A minibinder against a DUF2325 domain-containing protein

The target was a DUF2325 domain-containing protein from Bacillota, and the sequence used may represent a single domain of it.

Target sequence: MTVLLVGADQLGNIPKELKQYGCKEIIHWSGRKAKTRKKSIPANVEIVLVFYDFVSHGLMDVIKEQAKRRQLPIVFSRRGTCELRKALLHFRDKMQMSSDSQVKATI

Starting sequence of the 83-residue minibinder: SMGFYVDKLGKELKKRKMPIELIHAAKRGLVRLLMMVIGNEKKMKEMVKIAVRFLAKSKTRKELKKAMKEFAKELKKRGFFNN

Co-folded model of the target and the binder:
């Protein structure tokens, strides 16, 4: 599984946490460089994690639009393993609450 | 782990000669569904078995999109997304 991380310069224990989820490849993009807005998300990325405290509004909008167009799962979190875990559980709970509608919209 | 089952789907679809771009799309779709069952390893394992049956014959994006919808509908019918 390949994950794209957007934002934050220092990841701490995030790479270790993602490897426990079975992520074999981690791609990390800076959230503050204007040139990042020109990048396309690689085709082999299966999920995007955005550290929203470390991402410019312009990049946030570009990443959201690319993920929407490709129906790519996108999760917003504060930086940290505890915060990432909370964000993933919140995503699950939100999707389960509207599973009929979200299942139809998956592809 | 979720990543193990995403990789297992990728391997099974590659064995059945699915085009690489369709394998990428199928894996993205599976991640979305696996996230709905985080913490349930039994459901994740079963979900991959069902996914291979529904998705493996797809040759086009249109066919994969239809197959993914039918796959998700089958999971709902089986109660995968109930608490």
């Amino acid at each position: 599984m390949t994950v794209l991380l957007v934002g934050a310069d220092q990841l701490g224990n995030i790479p270790k946490e993602l490897k426990q989820y079975g992520c074999k490849e981690i791609i990390h993009w800076s959230g503050r460089k204007a040139k990042t807005r020109k990048k396309s998300i690689p085709a082999n990325v299966e999920i995007v994690l955005v550290f929203y405290d470390f991402v410019s509004h312009g990049l946030m909008d570009v990443i959201k639009e690319q993920a929407k167009r490709r129906q790519l799962p996108i999760v917003f979190s504060r930086r940290g393993t505890c915060e990432l875990r909370k964000a993933l559980l919140h995503f699950r709970d939100k999707m389960q609450m509207s599973s009929d509608s979200q299942v139809k919209a998956t592809i | 782990s979720m990543g193990f089952y995403v990789d297992k789907l990728g391997k099974e679809l590659k064995k059945r000669k699915m085009p690489i771009e369709l394998i990428h799309a199928a894996k993205r779709g599976l991640v979305r569904l696996l996230m709905m069952v985080i913490g349930n390893e039994k459901k994740m394992k079963e979900m991959v078995k069902i996914a291979v049956r529904f998705l493996a014959k797809s040759k086009t994006r249109k066919e994969l999109k239809k197959a993914m919808k039918e796959f998700a509908k089958e999971l709902k019918k089986r109660g995968f997304f109930n608490n």

The site on the target combined nonpolar side chains, including Ile47, Pro73, Leu88, Phe91 and Met95, with the charged Lys24 and Glu46 and several accessible backbone groups. In the starting design, the binder's first helix met target Met1, Tyr21 and Lys24. Its second helix ran from target Ala43 across the nonpolar patch, and its fourth lay beside the target's C-terminal segment.

Every structure here was computed, and every verdict on binding came from a prediction rather than a measurement. Each design was made by mutating the best one so far, called the template.

The Pro19Ser variant was expected to bind about as well as the starting design. Binder position 19 lay in a loop, where neither proline nor serine made a lasting contact with the target. The rigidity of proline was apparently dispensable there, and the template stayed as it was.

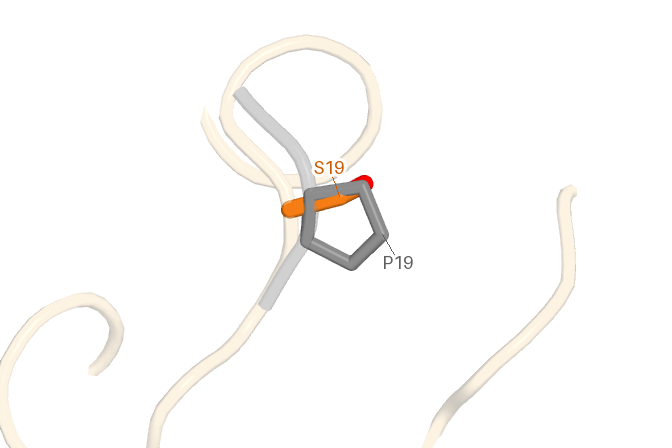
Pro19Ser, with no target residue near enough to draw; in the close-ups, the old side chain is gray, the new one orange and target residues blue. Only one of the repeated predictions is pictured each time, with dashes for its possible hydrogen bonds; some don't hold up in repeat predictions, and the text doesn't count them.

Met68Phe with Lys76Arg gave a predicted gain in affinity. Both lay in the binder's fourth helix. Met68 had only grazed target Ile107, whereas phenylalanine packed against Ala105 and Ile107, and binder Leu64 also came to rest on Ile107. At position 76, a salt bridge to target Asp100 gave way to packing on Val103. Fuller coverage of these nonpolar residues may have helped, although neither mutation could be credited alone. Both entered the template.

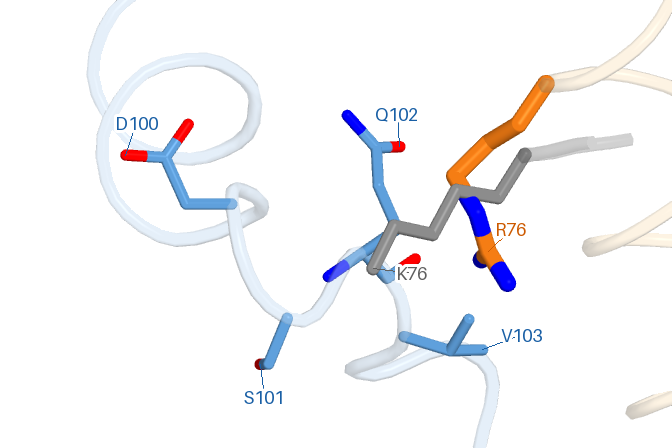
Lys76Arg, with target Asp100, Ser101, Gln102 and Val103.

In the variant carrying Asp7Pro and Phe68Asp, the modelled association was far weaker than in the template, and no reliable bound arrangement emerged. Binder Asp7 had formed a hydrogen bond to the backbone of target Met1 and a salt bridge to Lys24. Proline could supply neither and tends to disrupt helices, while aspartate at 68 put a charge where a ring had met nonpolar side chains. Either could have caused the loss.

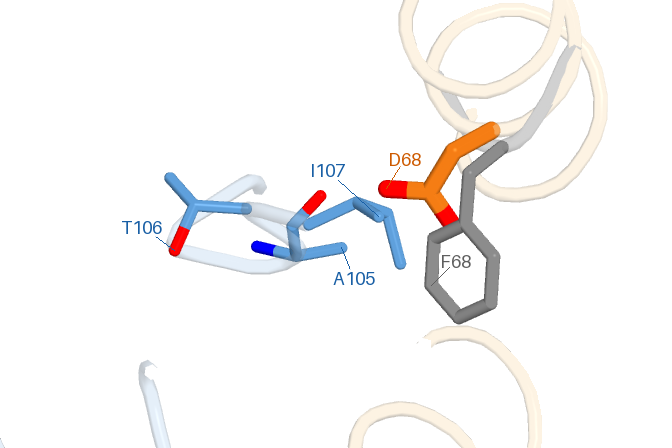
Phe68Asp laid onto the template's pose, with target Ala105, Thr106 and Ile107.

Modelling Phe68Asn suggested poorer binding. In place of the ring's packing on target Ala105 and Ile107, asparagine merely brushed Thr106 and Ile107, and binder Lys65 lost its own contact with Ile107. A short polar side chain seemed a poor partner for this hydrophobic end of the target, and phenylalanine stayed.

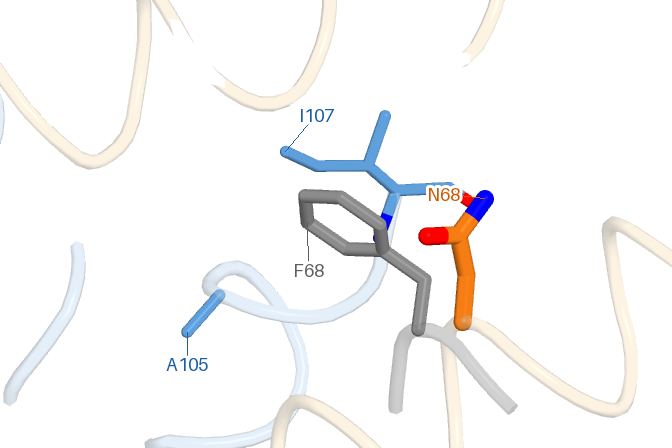
Phe68Asn, with target Ala105 and Ile107.

With Arg76Ala, predicted binding improved relative to the template. Arginine had rested on target Val103, while alanine had no persistent partner. Contacts appeared elsewhere, however: binder Leu33 and Met36 packed against target Lys104, and binder Ala72 against target Ala105. Removing the arginine may have let the target's C-terminal segment settle differently against the second and fourth helices. Ala76 was carried forward.

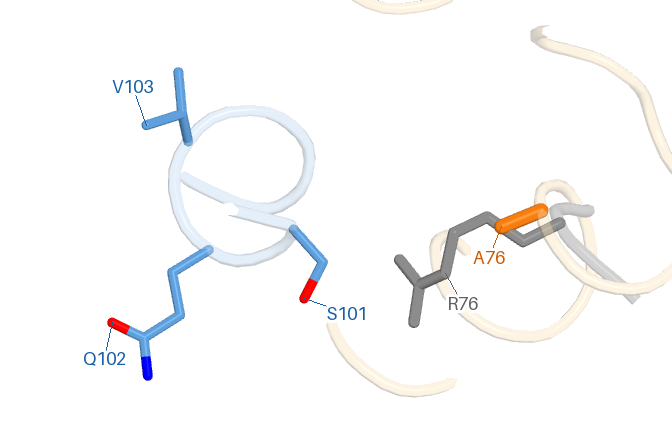
Arg76Ala, with target Ser101, Gln102 and Val103.

For Glu21Asp combined with Val48Ala, binding was expected to be stronger than the template's. Neither position, in the binder's second and third helices respectively, steadily touched the target before or after. Binder Ile38 gained a backbone hydrogen bond with target Arg92, but Val6 lost its packing on target Glu46, as did Leu33 and Met36 on target Lys104. These mixed changes did not clearly explain the gain. Both mutations joined the template.

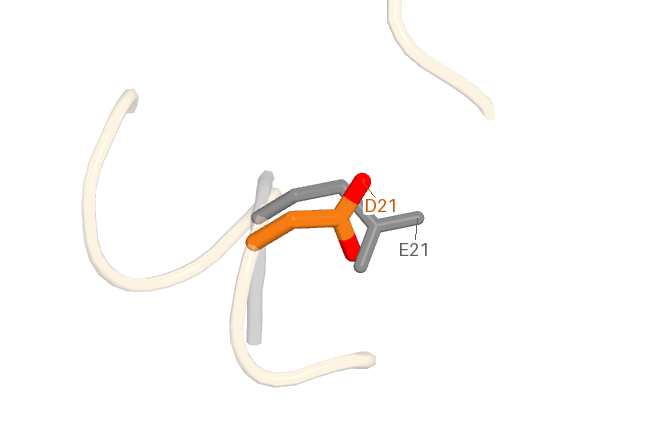
Glu21Asp, with no target residue close enough to be drawn.

The prediction for Ser1Met with Arg32Tyr was a large loss of affinity. Binder Ser1 had packed against target Tyr21, and methionine instead made backbone-to-backbone hydrogen bonds with Gln20 and Tyr21. In the second helix, Arg32 had bonded to the backbone of target Gln71 and leaned on Ala105. Tyrosine bonded to the backbone of target Leu72 and lay against Leu72, Pro73, Phe91, Met95 and Thr106. The new contacts looked plausible and did not account for the loss, a reminder that a busier interface need not be a better one.

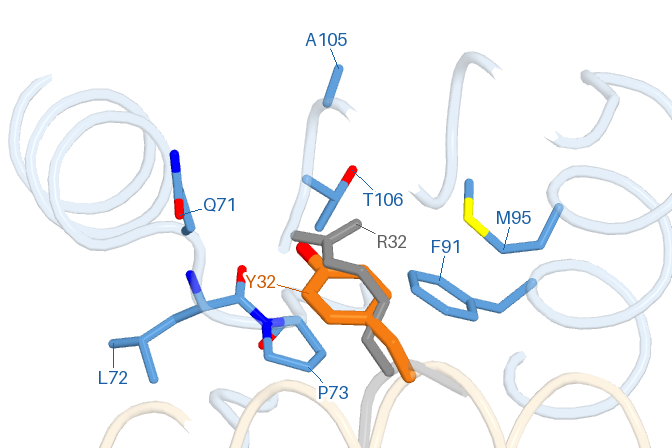
Arg32Tyr, with target Gln71, Leu72, Pro73, Phe91, Met95, Ala105 and Thr106.

In the Ala76Lys variant, the computed association was about as strong as in the template. The restored lysine made only glancing contact with target Asp100, without its original salt bridge. Since this long side chain was tolerated, the earlier gain from alanine probably reflected the removal of arginine in particular more than a need for small size. The template kept alanine.

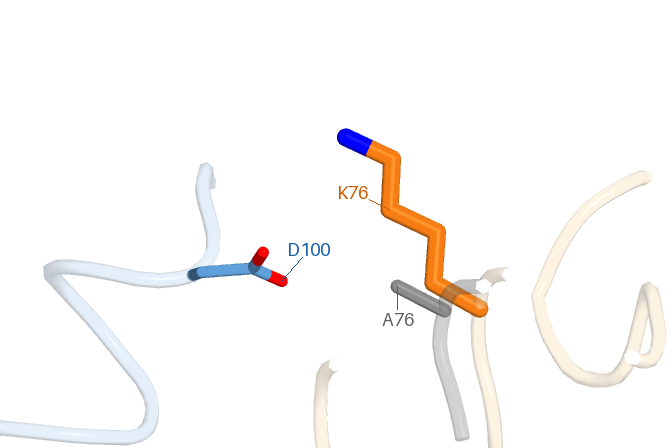
Ala76Lys, with target Asp100.

Calculations on Arg32Asp pointed to much poorer binding and yielded no dependable placement of the binder. Aspartate is much shorter than arginine and cannot donate the hydrogen bond that arginine had offered the backbone of target Gln71. This single mutation showed that position 32 mattered in its own right, plausibly through reach, hydrogen bonding and charge.

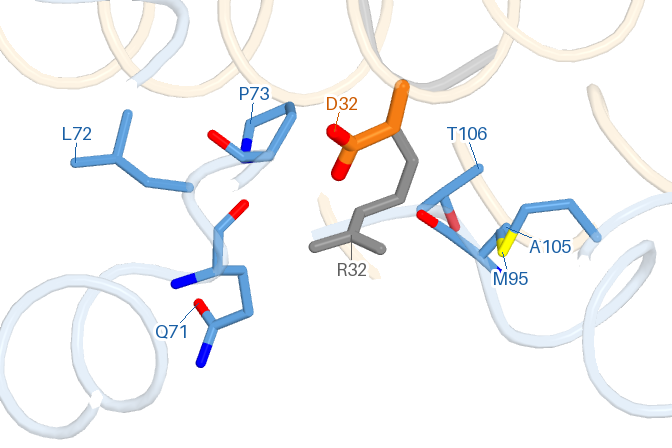
Arg32Asp laid onto the template's pose, with target Gln71, Leu72, Pro73, Met95, Ala105 and Thr106.

With Phe68Met, predicted binding persisted essentially unchanged. Phenylalanine in this template lay against target Thr106 and Ile107, and methionine retained the contact with Ile107. Set beside the asparagine result, this suggested that position 68 needed a sizeable nonpolar side chain, though not necessarily a ring. Phe68 remained in the template.

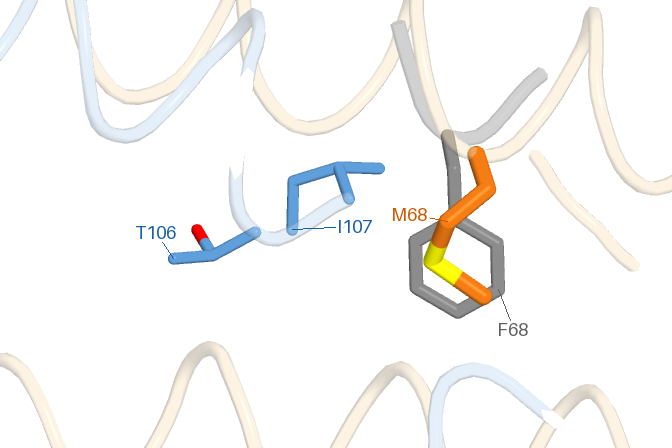
Phe68Met, with target Thr106 and Ile107.

The Lys65Met variant was expected to bind on a par with the template. Both side chains packed from the fourth helix onto target Ile107, and binder Ile38 gained packing on target Arg92 without evident benefit. Lysine was probably using its hydrocarbon stem, which methionine could imitate. The mutation was not retained.

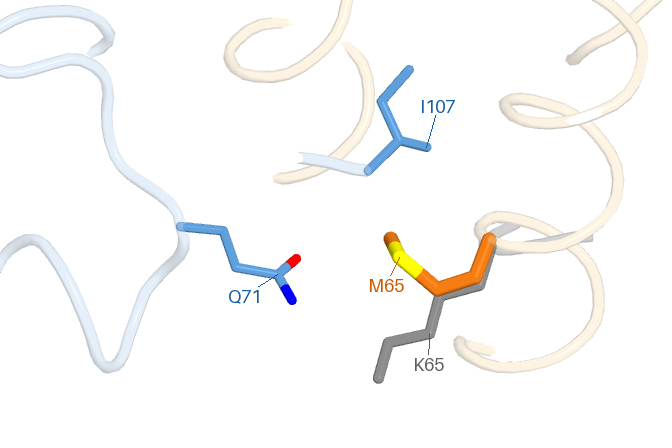
Lys65Met, with target Gln71 and Ile107.

Ser1Asn with His24Pro brought a large predicted drop in affinity. Asparagine only skimmed target Gln20, Tyr21 and Gly22, where serine had packed on Tyr21. Proline lost the histidine's contacts with target Ala43 and Asn44. Binder Val31 also parted from target Glu46, although Ile38 gained packing on target Arg92. Proline may have distorted the second helix, but its effect could not be separated from that of Ser1Asn.

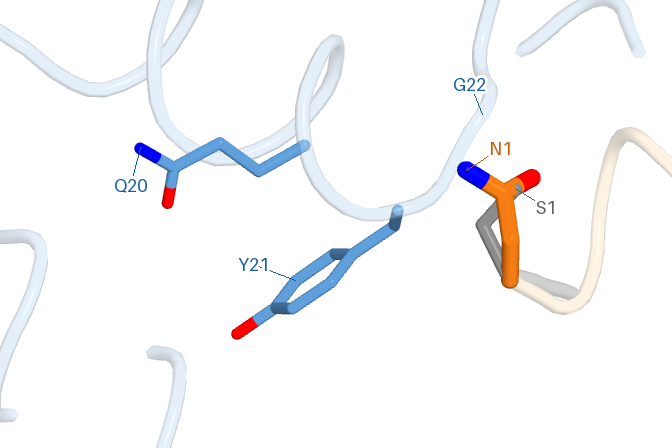
Ser1Asn, with target Gln20, Tyr21 and Gly22.

In the design combining Ser1Ile and Lys27His, the modelled association was far weaker, with no trustworthy structure for the complex. Binder Lys27, in the second helix, had both packed against target Glu46 and formed a salt bridge with it. Histidine, shorter and mostly neutral, would be a poor substitute. The bulkier isoleucine beside target Tyr21 might also have contributed.

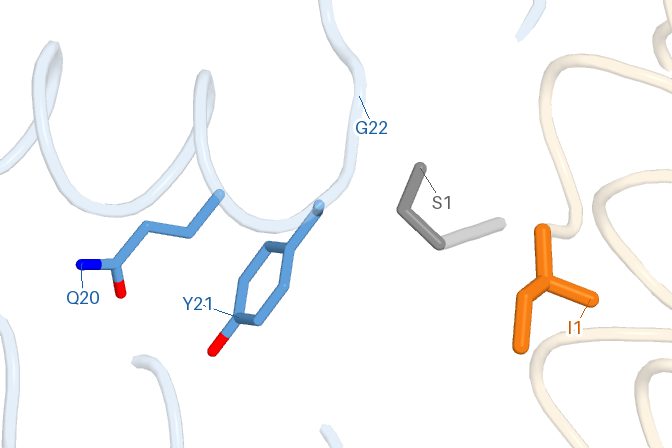
Ser1Ile laid onto the template's pose, with target Gln20, Tyr21 and Gly22.

Modelling Glu46Lys, in the binder's third helix, suggested better binding. Neither side chain held a steady contact with the target. Nevertheless, binder Leu33 and Met36 regained their packing on target Lys104, and Phe68 regained target Ala105. The charge reversal presumably acted indirectly, by a route the contacts did not reveal. This design became the template.

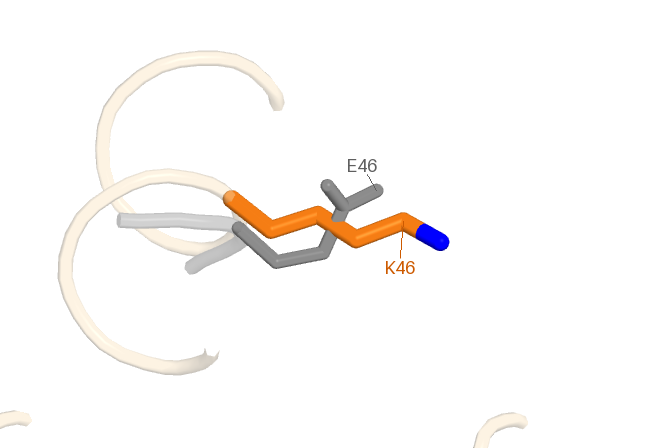
Binder Glu46Lys, with no target residue close enough to be drawn.

With Leu33Tyr, predicted binding deteriorated. Leucine in the second helix had packed against target Lys104, whereas tyrosine met Val103, and binder Lys69 and Ala72 both lost contact with target Ala105. The larger side chain may have nudged the target's C-terminal segment away from the fourth helix. Leucine was kept.

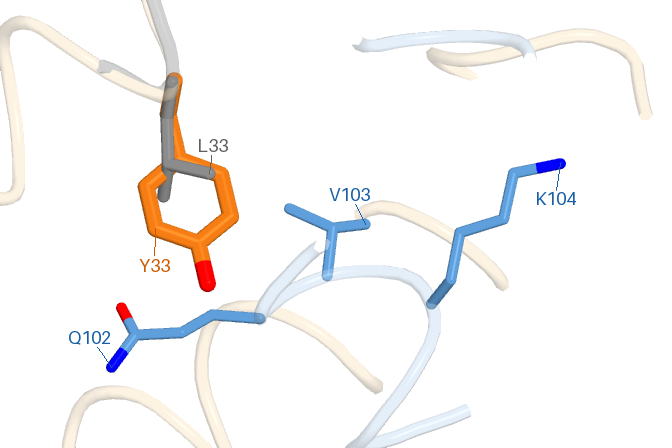
Leu33Tyr, with target Gln102, Val103 and Lys104.

For Arg28Glu, binding was expected to be far weaker than the template's, and the binder could not be placed with confidence. From the second helix, Arg28 had lain against target Glu46 and Leu72 and donated a hydrogen bond to the backbone of Arg70. Glutamate could not donate that bond and would probably be repelled by target Glu46.

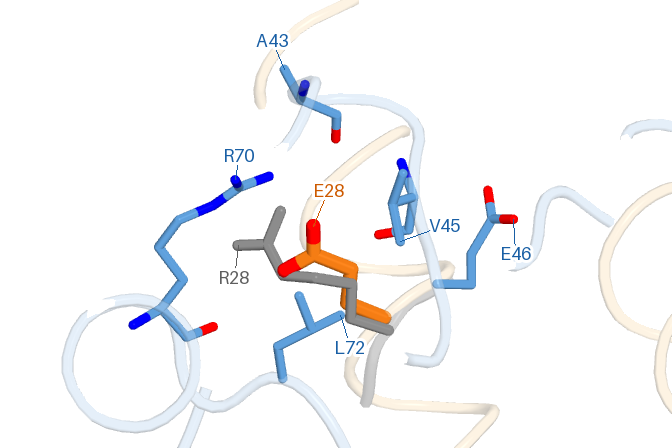
Arg28Glu laid onto the template's pose, with target Ala43, Val45, Glu46, Arg70 and Leu72.

Arg32Glu with Phe81Ser gave a large computed loss of affinity and no convincing bound structure. In this template, binder Arg32 bonded to the backbones of target Gln71 and Thr106 and packed against Gln71 and Met95, while Phe81, in a loop, scarcely reached target Gln96. The result echoed Arg32Asp and was consistent with an acid being unsuitable at 32, although a contribution from Phe81Ser could not be excluded.

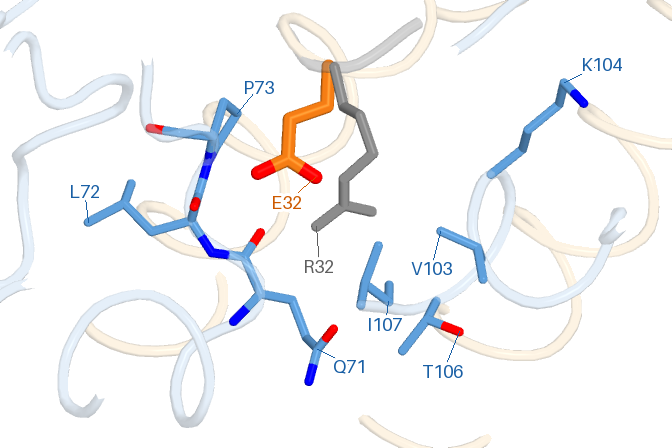
Arg32Glu laid onto the template's pose, with target Gln71, Leu72, Pro73, Val103, Lys104, Thr106 and Ile107.

In the variant with Gly3Gln and Arg32Pro, the predicted association was far weaker, and no reliable binding mode was found. Binder Gly3 had shared a backbone-to-backbone hydrogen bond with target Tyr21, a close approach that a side chain might hinder. Proline removed the arginine's hydrogen-bonding group and probably strained the second helix. The share of each mutation remained unresolved.

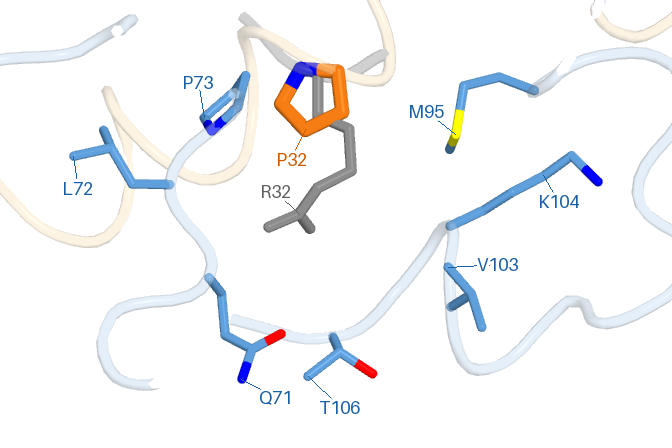
Arg32Pro laid onto the template's pose, with target Gln71, Leu72, Pro73, Met95, Val103, Lys104 and Thr106.

The best design overall was the template established by Glu46Lys. It differed from the start by Glu21Asp, Glu46Lys, Val48Ala, Met68Phe and Lys76Ala, and was predicted to bind far better, through a confidently modelled interface.

Final sequence: SMGFYVDKLGKELKKRKMPIDLIHAAKRGLVRLLMMVIGNEKKMKKMAKIAVRFLAKSKTRKELKKAFKEFAKELAKRGFFNN

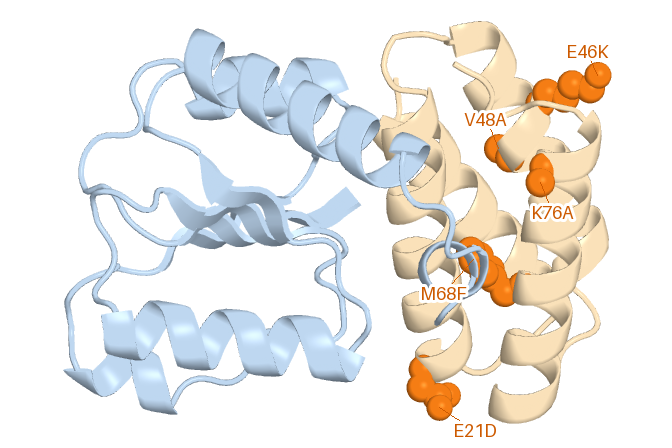
The whole final complex, with the target pale blue, the binder pale orange and side chains that differ from the start as orange spheres.

Taken together, the predictions favored a binder whose second helix presented long, basic side chains: Arg28 and Arg32 to bond with the target backbone at Arg70, Gln71 and Thr106, and, on less direct evidence, Lys27 to pair with target Glu46. Binder Val31, Met35, Met36 and Ile38 covered the nonpolar patch, though they were never varied. Binder Ser1, Gly3, Asp7 and His24 held the target around Met1, Tyr21, Lys24 and Ala43, but were changed only in pairs of mutations, so their individual importance stayed uncertain.

Along the target's C-terminal segment, the predictions favored phenylalanine or methionine at binder position 68, lysine or methionine at 65, leucine over tyrosine at 33, and alanine over arginine at 76, where lysine also served. Away from the interface, they favored binder Lys46 and the pairing of Asp21 with Ala48. They disfavored acids at 28 and 32 and a short polar residue at 68, and every design that put proline into a contacting helix, always alongside another mutation, was predicted to bind far more weakly.